# Reading an antibody interface on acyl carrier protein

The surface covered by this binder was a largely helical face of acyl carrier protein from Neisseriales, where exposed hydrophobic side chains lay among acidic ones, bordered by loops.

Target sequence: MSTTLTTIQDLIVEKYGVDRAELLPNRPLSEFGLDSLSQVELLFTVEETFDITISDDRAQVGNLAELTALVDELLEAVALA

Starting antibody Fv: VH: QVQLVETGGGLVQPGGSLRLSCEASEITDVPQVDTWVRQAPGKGLEWVSLITLDGNSRLSDSLKGRFTVSRDNSKNTMNLEMNSLRAGDTAVYYCARHTTVDGISSSVWGQGTTVTVSS VL: AIQLTQSPSSLSASVGDRVTITCQATHDIGNDLNWYQQKPGKAPKLLIYDASNLQTGVPSRFSGSGFGTTFTFTISSLQPEDIATYFCHQLIGFTEIFGPGTKVEIK

In silico complex, binder last:
């Protein structure tokens, strides 16, 4: 299990009180209790936590696996810069 | 219920600047996303920007570099700074506040302020 | 990026008629779809949130349904005060997205 995924899961549990058992990587974000406003806040929290910038056209992720892959890609790009 | 009022619209020449303000009637300390949305005459609604209670913000890609959004929680206001205005920016500009409490969503909109960019 | 489309673009119906409007999303958005009413010269007003939940103070003749990519908005018995443009809406990622709207008129 990737460190990125685990970190994001920990953020969601800590900030939103979602049951960790509900945070399956391929489950739609909307289905485990994150409303659209919480998802906006989560995305900003992820940017701050990982020190990355998510472009608007890439911020429309549907599940944690997609978000994790996006974060890992952006972290690799920052490391190469 | 909170009420929103936009101010600062007017007639400007191309290349000019305006500052729009959205004032809320009461302070709320709940999670919220405030947005600017514009509507050109006879057209649909176009998202301009959003800002969270903590001041995290985004602008539409086509407006980055010309517009900025900010909030002043001490005055309960959200502001839109518009620079390098073009004819295509002519619209009614609405502010809106979106909140969700216990799974119940609420959205409140102002009546809008008109920006006209004309030579 | 997610786009919202609506059909029809306009319709004309009699008082008392059932009116149905469809919104399509290009991606699966679950139930994260709202419906707004905008009367001429007025600000938009939220009627339905999360596909099917009626906002406080909205008459029960308004309803919504759907999940995934296809959503339906219904006025069970059209009233004269329902003349407006109706549009679907989503706040997702860092942006708001609006459908193009459906103009509803009385015959």
């Amino acid at each position: 299990m990737s460190t990125t995924l685990t970190t994001i899961q920990d953020l969601i549990v800590e900030k939103y009180g979602v049951d960790r058992a509900e945070l399956l990587p391929n489950r739609p974000l909307s289905e485990f209790g994150l409303d659209s406003l919480s998802q906006v806040e989560l995305l900003f929290t992820v940017e701050e936590t990982f020190d990355i910038t998510i472009s608007d056209d890439r911020a429309q992720v549907g599940n944690l696996a997609e978000l994790t892959a996006l974060v890992d890609e952006l972290l690799e790009a920052v490391a190469l810069a | 219920q909170v009420q929103l009022v936009e101010t600062g619209g007017g007639l400007v020449q191309p290349g000019g600047s305006l500052r729009l303000s959205c004032e809320a009637s009461e302070i709320t300390d709940v999670p919220q996303v405030d947005t600017w949305v514009r509507q050109a005459p006879g057209k649909g609604l176009e998202w301009v920007s959003l800002i969270t209670l903590d001041g995290n913000s985004r602008l539409s890609d086509s407006l980055k570099g010309r517009f900025t959004v900010s909030r002043d929680n001490s005055k309960n206001t959200m502001n839109l700074e518009m620079n390098s205005l073009r004819a295509g920016d002519t619209a009614v500009y609405y502010c809106a506040r979106h909140t969700t409490v216990d799974g119940i969503s609420s959205s409140v909109w102002g009546q809008g302020t008109t920006v006209t960019v004309s030579s | 990026a997610i786009q919202l489309t609506q059909s029809p673009s306009s319709l004309s119906a009699s008082v008392g008629d059932r009116v149905t409007i469809t919104c399509q999303a290009t991606h699966d958005i679950g139930n994260d779809l709202n419906w707004y009413q905008q009367k001429p010269g007025k600000a938009p007003k939220l009627l339905i949130y999360d596909a099917s939940n009626l906002q406080t103070g909205v008459p029960s003749r308004f309803s919504g349904s759907g999940f995934g990519t296809t959503f339906t908005f219904t006025i069970s018995s059209l009233q004269p005060e329902d003349i407006a443009t109706y549009f679907c809406h989503q706040l997702i990622g860092f942006t708001e997205i609006f459908g193009p709207g459906t103009k509803v008129e009385i015959k």

All structures and binding outcomes described here were estimated by computation, and none was measured. A script chose the mutations, and each candidate was built on and compared with the best design so far, called the baseline. Binder residues carry H: for the heavy chain or L: for the light, numbered sequentially along each chain. Target residues have no prefix.

## CDR-H2 and the helix around Phe44

The first candidate carried H:Leu50→Phe/L:Gly93→Ser. The leucine had only grazed Val40 and Phe44, and the glycine Val40, Leu43 and Ala59. With these mutations, the complex was predicted to be far less stable. H:Phe50 rested against Val40 and Phe44, and L:Ser93 hydrogen-bonded to the Ala59 backbone, but L:Ile92 lost Gln60. One or both sites may have lacked room for a larger residue.

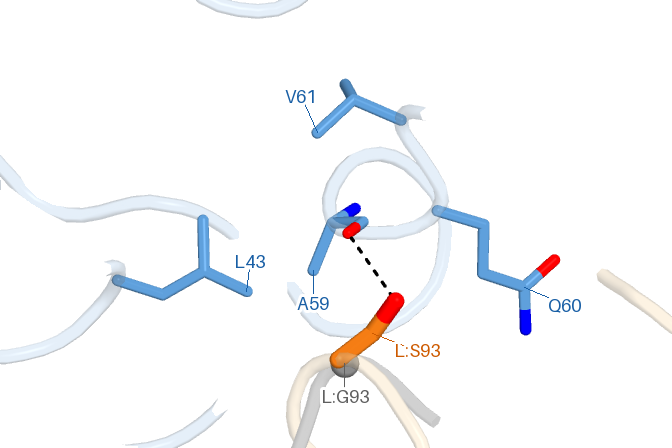
L:Gly93→Ser, with the old residue in gray, the new in orange, and target Leu43, Ala59, Gln60 and Val61 in blue. Here and below, any dashes link polar atoms that lie close in one sampled model; only those that persist from model to model count as bonds in the text.

H:Asn56→Ile/H:Arg58→Gln replaced two residues that lay against Phe44. The arginine had also formed salt bridges with Glu47 and Asp56 and a hydrogen bond to the Ile54 backbone. Modelling indicated severely impaired binding. The candidate could not be placed reliably on the target, so its contacts were unknown. Removing a positive charge from an acidic patch was a plausible cause, though neither mutation was tested alone.

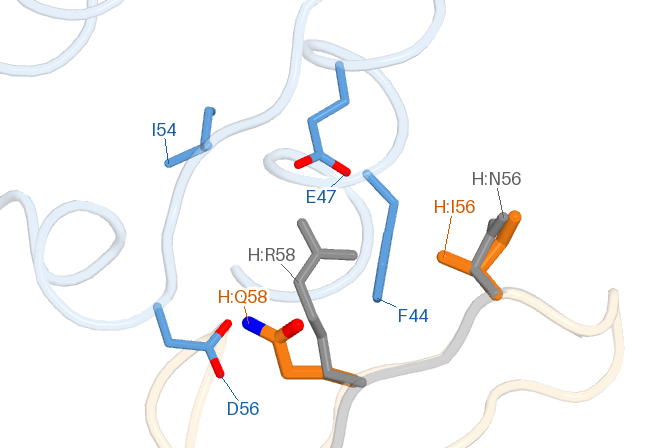
H:Asn56→Ile/H:Arg58→Gln, superimposed on the earlier design's pose, with target Phe44, Glu47, Ile54 and Asp56.

H:Thr52→Ile changed another neighbour of Phe44. The computed call was improved binding relative to the baseline, and the mutation was carried forward. Isoleucine reached Glu41 as well as Phe44. Nearby, H:Asn56 gained a hydrogen bond to Glu48, although H:Asp54 also drew close to that like charge. Exchanging a hydroxyl for hydrocarbon while keeping the branched shape probably suited the aromatic ring and helped position the loop.

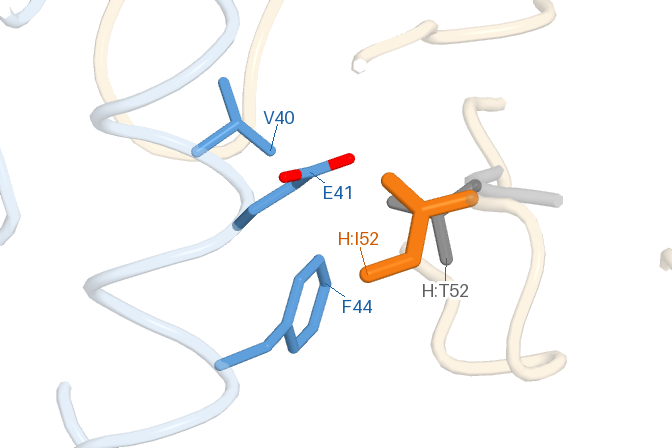
H:Thr52→Ile beside target Val40, Glu41 and Phe44.

Next came H:Gln32→His/H:Ile52→Met. The glutamine had brushed Glu41, while the isoleucine had covered Glu41 and Phe44. Against the baseline, this candidate was expected to be the weaker binder. Methionine added Val40, but H:Val33 lost that same residue and the H:Asn56 bond to Glu48 disappeared. The histidine only skimmed Leu37. A long, flexible side chain at H:52 may have unsettled its neighbours, though the histidine could also have contributed.

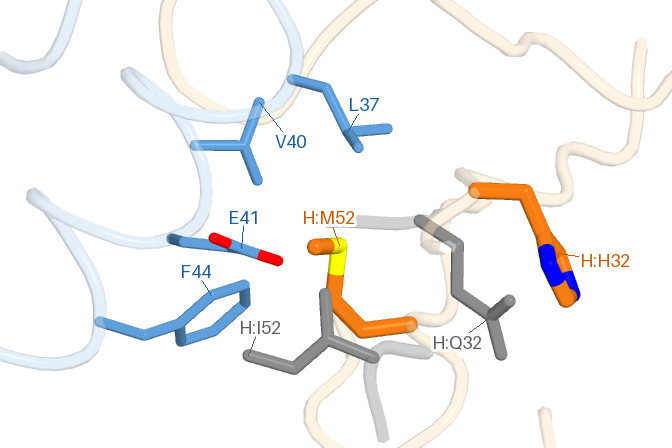
H:Gln32→His/H:Ile52→Met with target Leu37, Val40, Glu41 and Phe44.

H:Leu50→Tyr/H:Arg58→Met altered a leucine now resting on Phe44 and the arginine that engaged Phe44, Glu47, Ile54 and Asp56. The predicted consequence was much worse binding. Tyrosine lay against Val40 and Phe44, whereas methionine merely leaned on Asp56, with no salt bridges or backbone hydrogen bond. A neutral side chain probably could not replace arginine here, and the bulk at H:50 may have added to the cost.

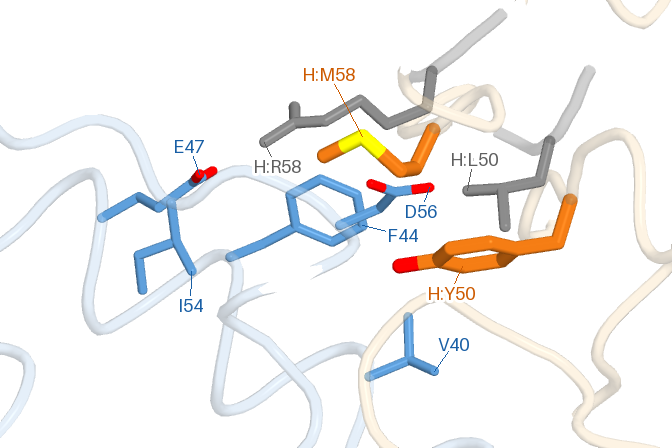
H:Leu50→Tyr/H:Arg58→Met with target Val40, Phe44, Glu47, Ile54 and Asp56.

## The edge at Asp35

H:Pro31→Lys/L:Gly30→Leu/L:Ile92→Ala changed three loops at once. The proline had contacted Glu41 and the isoleucine Gln60, while the glycine had no consistent partner. Given these mutations, the complex was expected to be more stable, and all three entered the baseline. H:Lys31 formed a salt bridge with Asp35 and a hydrogen bond to Ser38. L:Leu30 just reached Pro28 and Ser30, and L:Ala92 kept Gln60. The new charge pair was the most apparent explanation, but its share was not isolated.

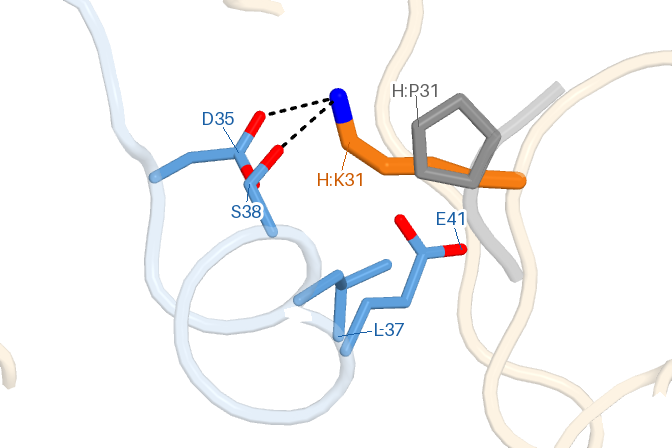
H:Pro31→Lys with target Asp35, Leu37, Ser38 and Glu41.

In CDR-H3, H:Thr100→Ile replaced a residue lying against Asp35. The model returned essentially unaltered binding, so threonine stayed. Isoleucine kept Asp35 and added Leu37, while H:His98 lost Leu37. One contact seemed simply to have been traded for another.

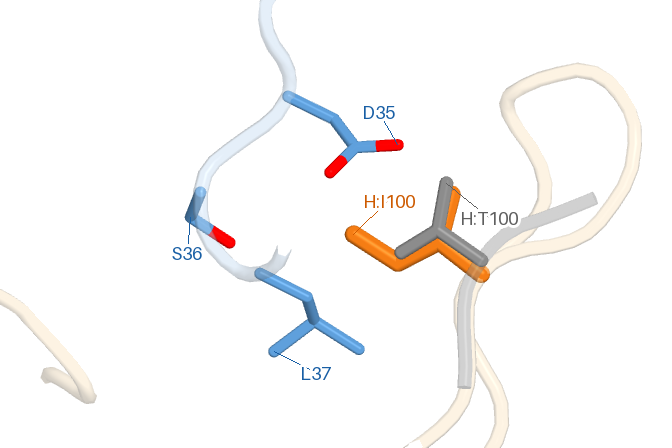
H:Thr100→Ile beside target Asp35, Ser36 and Leu37.

H:Thr100→Arg/L:Gly93→Leu changed the same neighbour of Asp35, along with the glycine that skirted Val40, Leu43, Ala59 and Gln60. Relative to the baseline, the computed call was greatly weakened binding. Arginine made a salt bridge with Asp35, and leucine pressed against Leu43, Ala59 and Gln60. However, H:Asn56 lost Glu48 and H:His98 lost Leu37. Glycine allows close approach and unusual backbone angles, so replacing it may have cost more than a salt bridge could repay.

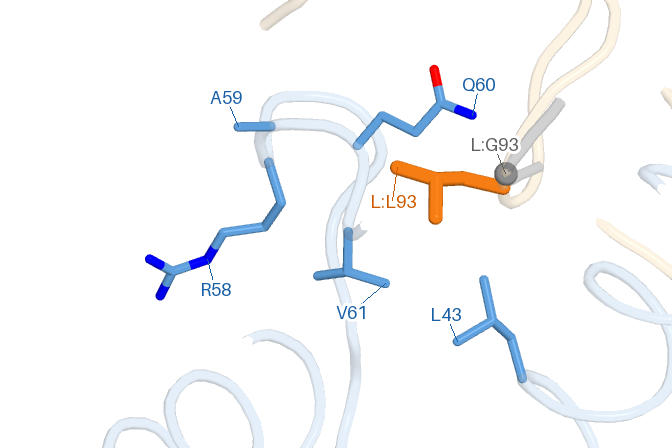
L:Gly93→Leu with target Leu43, Arg58, Ala59, Gln60 and Val61.

## CDR-L3 between Leu43 and Gln60

L:Phe94→Val stood alone in the next candidate. The ring had nestled among Leu43, Phe44, Glu47, Ile54 and Ala59. This variant was predicted to be a far weaker binder than the baseline. Valine reached only Leu43 and Phe44, and H:Arg58 also came away from Phe44. Hydrophobic character alone seemed insufficient without the ring's breadth.

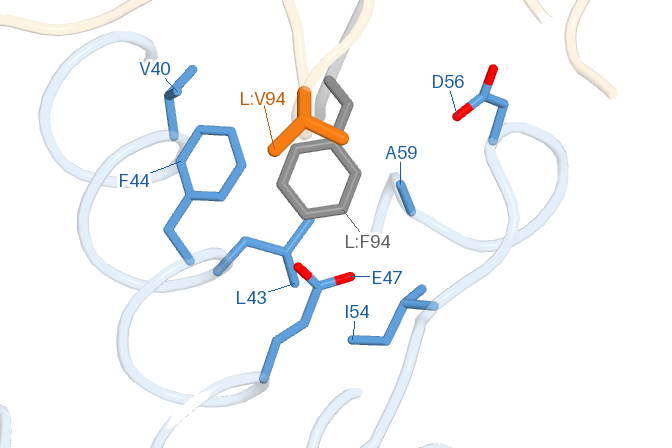
L:Phe94→Val among target Val40, Leu43, Phe44, Glu47, Ile54, Asp56 and Ala59.

H:Lys31→Asp/L:Gln90→Gly/L:Gly93→Phe replaced the partner of Asp35 and Ser38, a glutamine grazing Gln60, and the glycine near Ala59. In the prediction, binding worsened sharply. H:Asp31 lost the lysine's bonds and sat near the like-charged Glu41. L:Gly90 made no lasting contact, and L:Phe93 lay on Ala59 and Gln60. Charge repulsion and distortion of CDR-L3 were both plausible, and could not be separated.

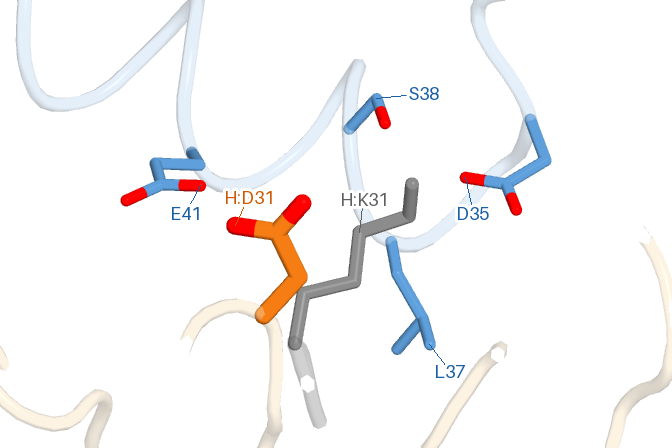
H:Lys31→Asp with target Asp35, Leu37, Ser38 and Glu41.

## The rim at Glu48

In H:Asn56→Ser/L:Ala92→Ser, the asparagine had touched Phe44 and hydrogen-bonded to Glu48, and the alanine had met Gln60. With both serines, the modelled complex was about as stable as before, and the baseline stood. H:Ser56 kept Phe44 but lost Glu48, and L:Ser92 loosened from Gln60. New packing elsewhere on Pro28, Leu37 and Val40, with H:Asp54 no longer near Glu48, may have compensated.

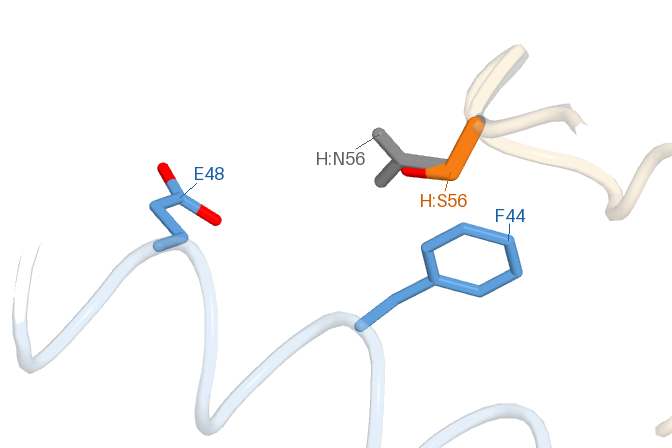
H:Asn56→Ser beside target Phe44 and Glu48.

H:Asn56→Arg/L:Glu96→Asp changed that same partner of Phe44 and Glu48, plus a glutamate with no regular target contact. The model reported improved binding, and both mutations were kept. H:Arg56 retained Phe44, hydrogen-bonded to Thr45 and formed a salt bridge with Glu48, despite approaching Lys15. H:Asp54 was no longer close to Glu48, and H:Ile52 lost Glu41. The arginine's reach and charge offered a likely explanation, although L:Asp96, still without a partner, might have acted indirectly.

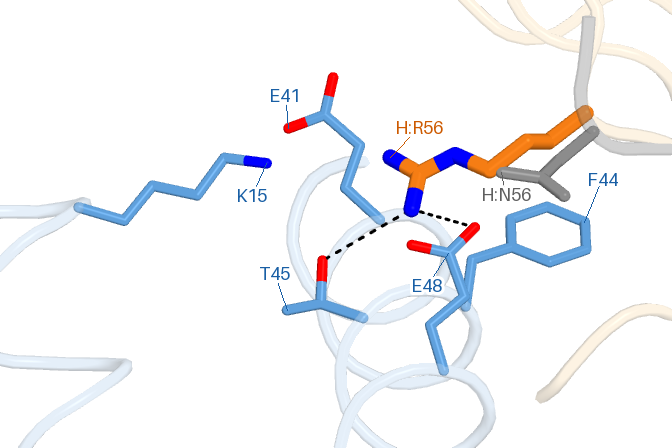
H:Asn56→Arg with target Lys15, Glu41, Phe44, Thr45 and Glu48.

## Where both chains meet the helix

H:Ser57→Tyr/L:Gly93→Leu enlarged two lightly engaged residues, the serine by Phe44 and the glycine by Val40, Leu43, Ala59 and Gln60. The computed verdict was binding much weaker than the baseline's. Tyrosine still only brushed Phe44. Leucine pushed against Gln39, Leu43 and Ala59, and the L:Ile2 backbone lost its hydrogen bond to Gln60. This again suggested that L:93 had little tolerance for a side chain.

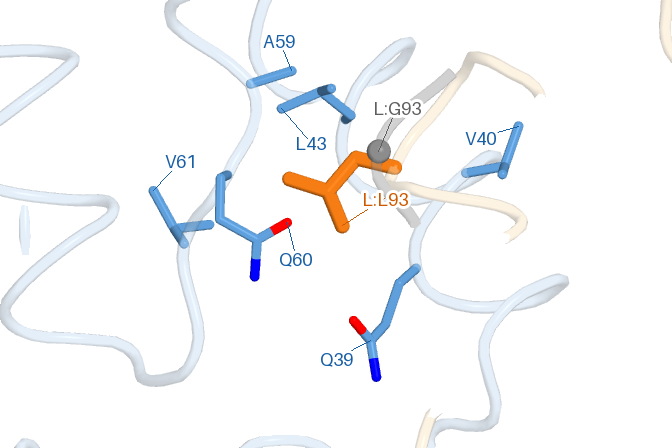
L:Gly93→Leu with target Gln39, Val40, Leu43, Ala59, Gln60 and Val61.

H:Leu50→Trp/L:Phe94→Tyr involved the leucine on Val40 and Phe44 and the ring on Leu43, Phe44 and Ala59. Compared with the baseline, this candidate was expected to bind far more weakly. Tyrosine hydrogen-bonded to Glu47 and the Leu43 backbone, yet tryptophan kept only Val40, and both the L:Ile2 hydrogen bond and the L:Ala92 contact with Gln60 were lost. Extra bulk at either site may have shifted how the binder sat.

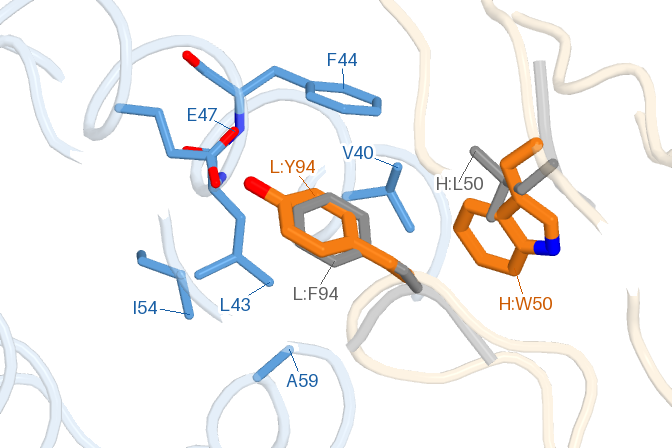
H:Leu50→Trp/L:Phe94→Tyr with target Val40, Leu43, Phe44, Glu47, Ile54 and Ala59.

L:Phe94→Thr changed only the ring that met Leu43, Phe44 and Ala59. Its predicted effect was a steep decline in binding. Threonine held Leu43 and Phe44 but fell short of Ala59, and H:Leu50 lost Val40. Like valine, it was probably too small to fill the site.

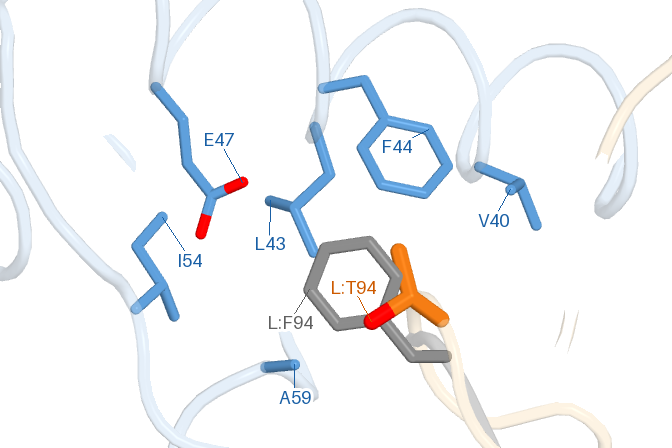
L:Phe94→Thr among target Val40, Leu43, Phe44, Glu47, Ile54 and Ala59.

H:Ser57→Arg/H:Leu59→Met replaced residues in marginal contact with Phe44 and Asp56, respectively. With this pair in place, the complex was predicted to remain about as stable, and neither was adopted. Both contacts stayed marginal. A positive charge apparently offered little without an acidic partner in reach.

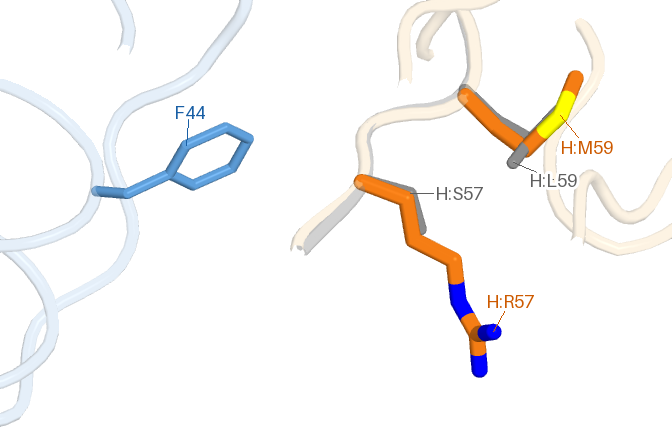
H:Ser57→Arg/H:Leu59→Met with target Phe44.

In H:Ile52→Gly/H:Thr99→Tyr, the isoleucine had rested on Phe44 and the threonine had skimmed Leu37. Modelling showed binding roughly unaltered, and the baseline was retained. Glycine had no persistent contact, and tyrosine hardly engaged Leu37. The contacts did not explain this tolerance. Perhaps H:Ile52 mattered less once H:Arg56 was present.

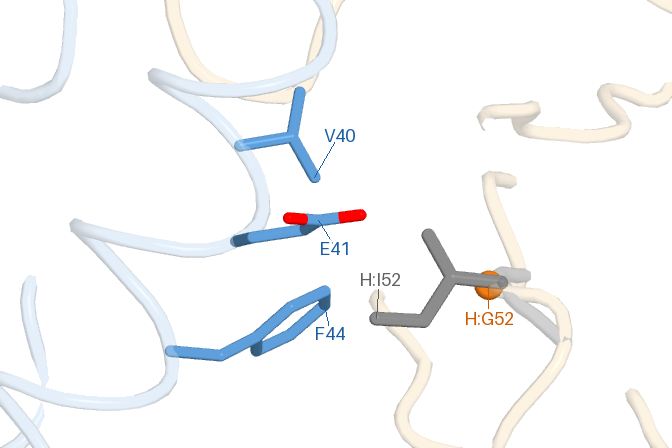
H:Ile52→Gly beside target Val40, Glu41 and Phe44.

## The light chain at Ser36 and Gln60

L:Asp32→Ser/L:Ile97→Asp changed an aspartate just reaching Ser36 and an isoleucine lying against Gln60. The computed call was weakened binding relative to the baseline. L:Ser32 had no stable contact, and L:Asp97 hydrogen-bonded to Gln60, while H:Trp47 lost its packing on Asp56 and H:Asp61 its hydrogen bonds there. Trading hydrophobic contact for a carboxylate beside an acidic target may have been unfavourable, though the serine could have shared responsibility.

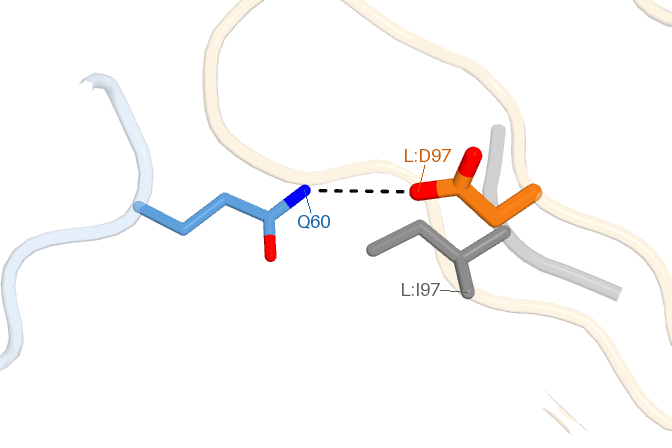
L:Ile97→Asp beside target Gln60.

## The whole interface

The best design carried H:Pro31→Lys/H:Thr52→Ile/H:Asn56→Arg and L:Gly30→Leu/L:Ile92→Ala/L:Glu96→Asp, and was predicted to bind far better than the start.

Final sequence: VH: QVQLVETGGGLVQPGGSLRLSCEASEITDVKQVDTWVRQAPGKGLEWVSLIILDGRSRLSDSLKGRFTVSRDNSKNTMNLEMNSLRAGDTAVYYCARHTTVDGISSSVWGQGTTVTVSS VL: AIQLTQSPSSLSASVGDRVTITCQATHDILNDLNWYQQKPGKAPKLLIYDASNLQTGVPSRFSGSGFGTTFTFTISSLQPEDIATYFCHQLAGFTDIFGPGTKVEIK

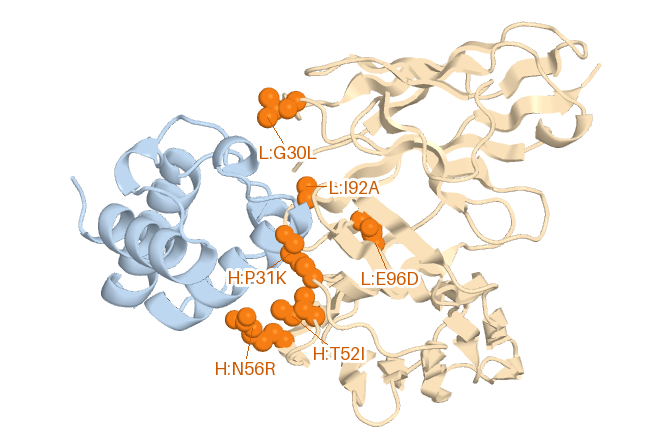
The final complex, with the target in pale blue, the binder in pale orange, and side chains that differ from the start as orange spheres.

The predictions favoured a closely fitted hydrophobic centre over Val40, Leu43, Phe44 and Ala59. The clearest preference was phenylalanine at L:94, where two single mutations to smaller residues were very costly. Glycine at L:93 and leucine at H:50 also appeared worth preserving, since every candidate that enlarged either fared far worse, though always with other mutations present. Isoleucine at H:52 helped initially but later seemed dispensable.

Around that centre, the predictions favoured long, positive side chains with specific acidic partners: H:Lys31 with Asp35, H:Arg56 with Glu48, and H:Arg58 with Glu47. Each of these inferences rested on combined mutations. The changes to avoid were shrinking L:Phe94, crowding the centre, neutralising H:Arg58 and, more tentatively, placing acids at H:31 or L:97. Extra hydrogen bonds or salt bridges did not rescue predicted binding in candidates that also added bulk at H:50 or L:93.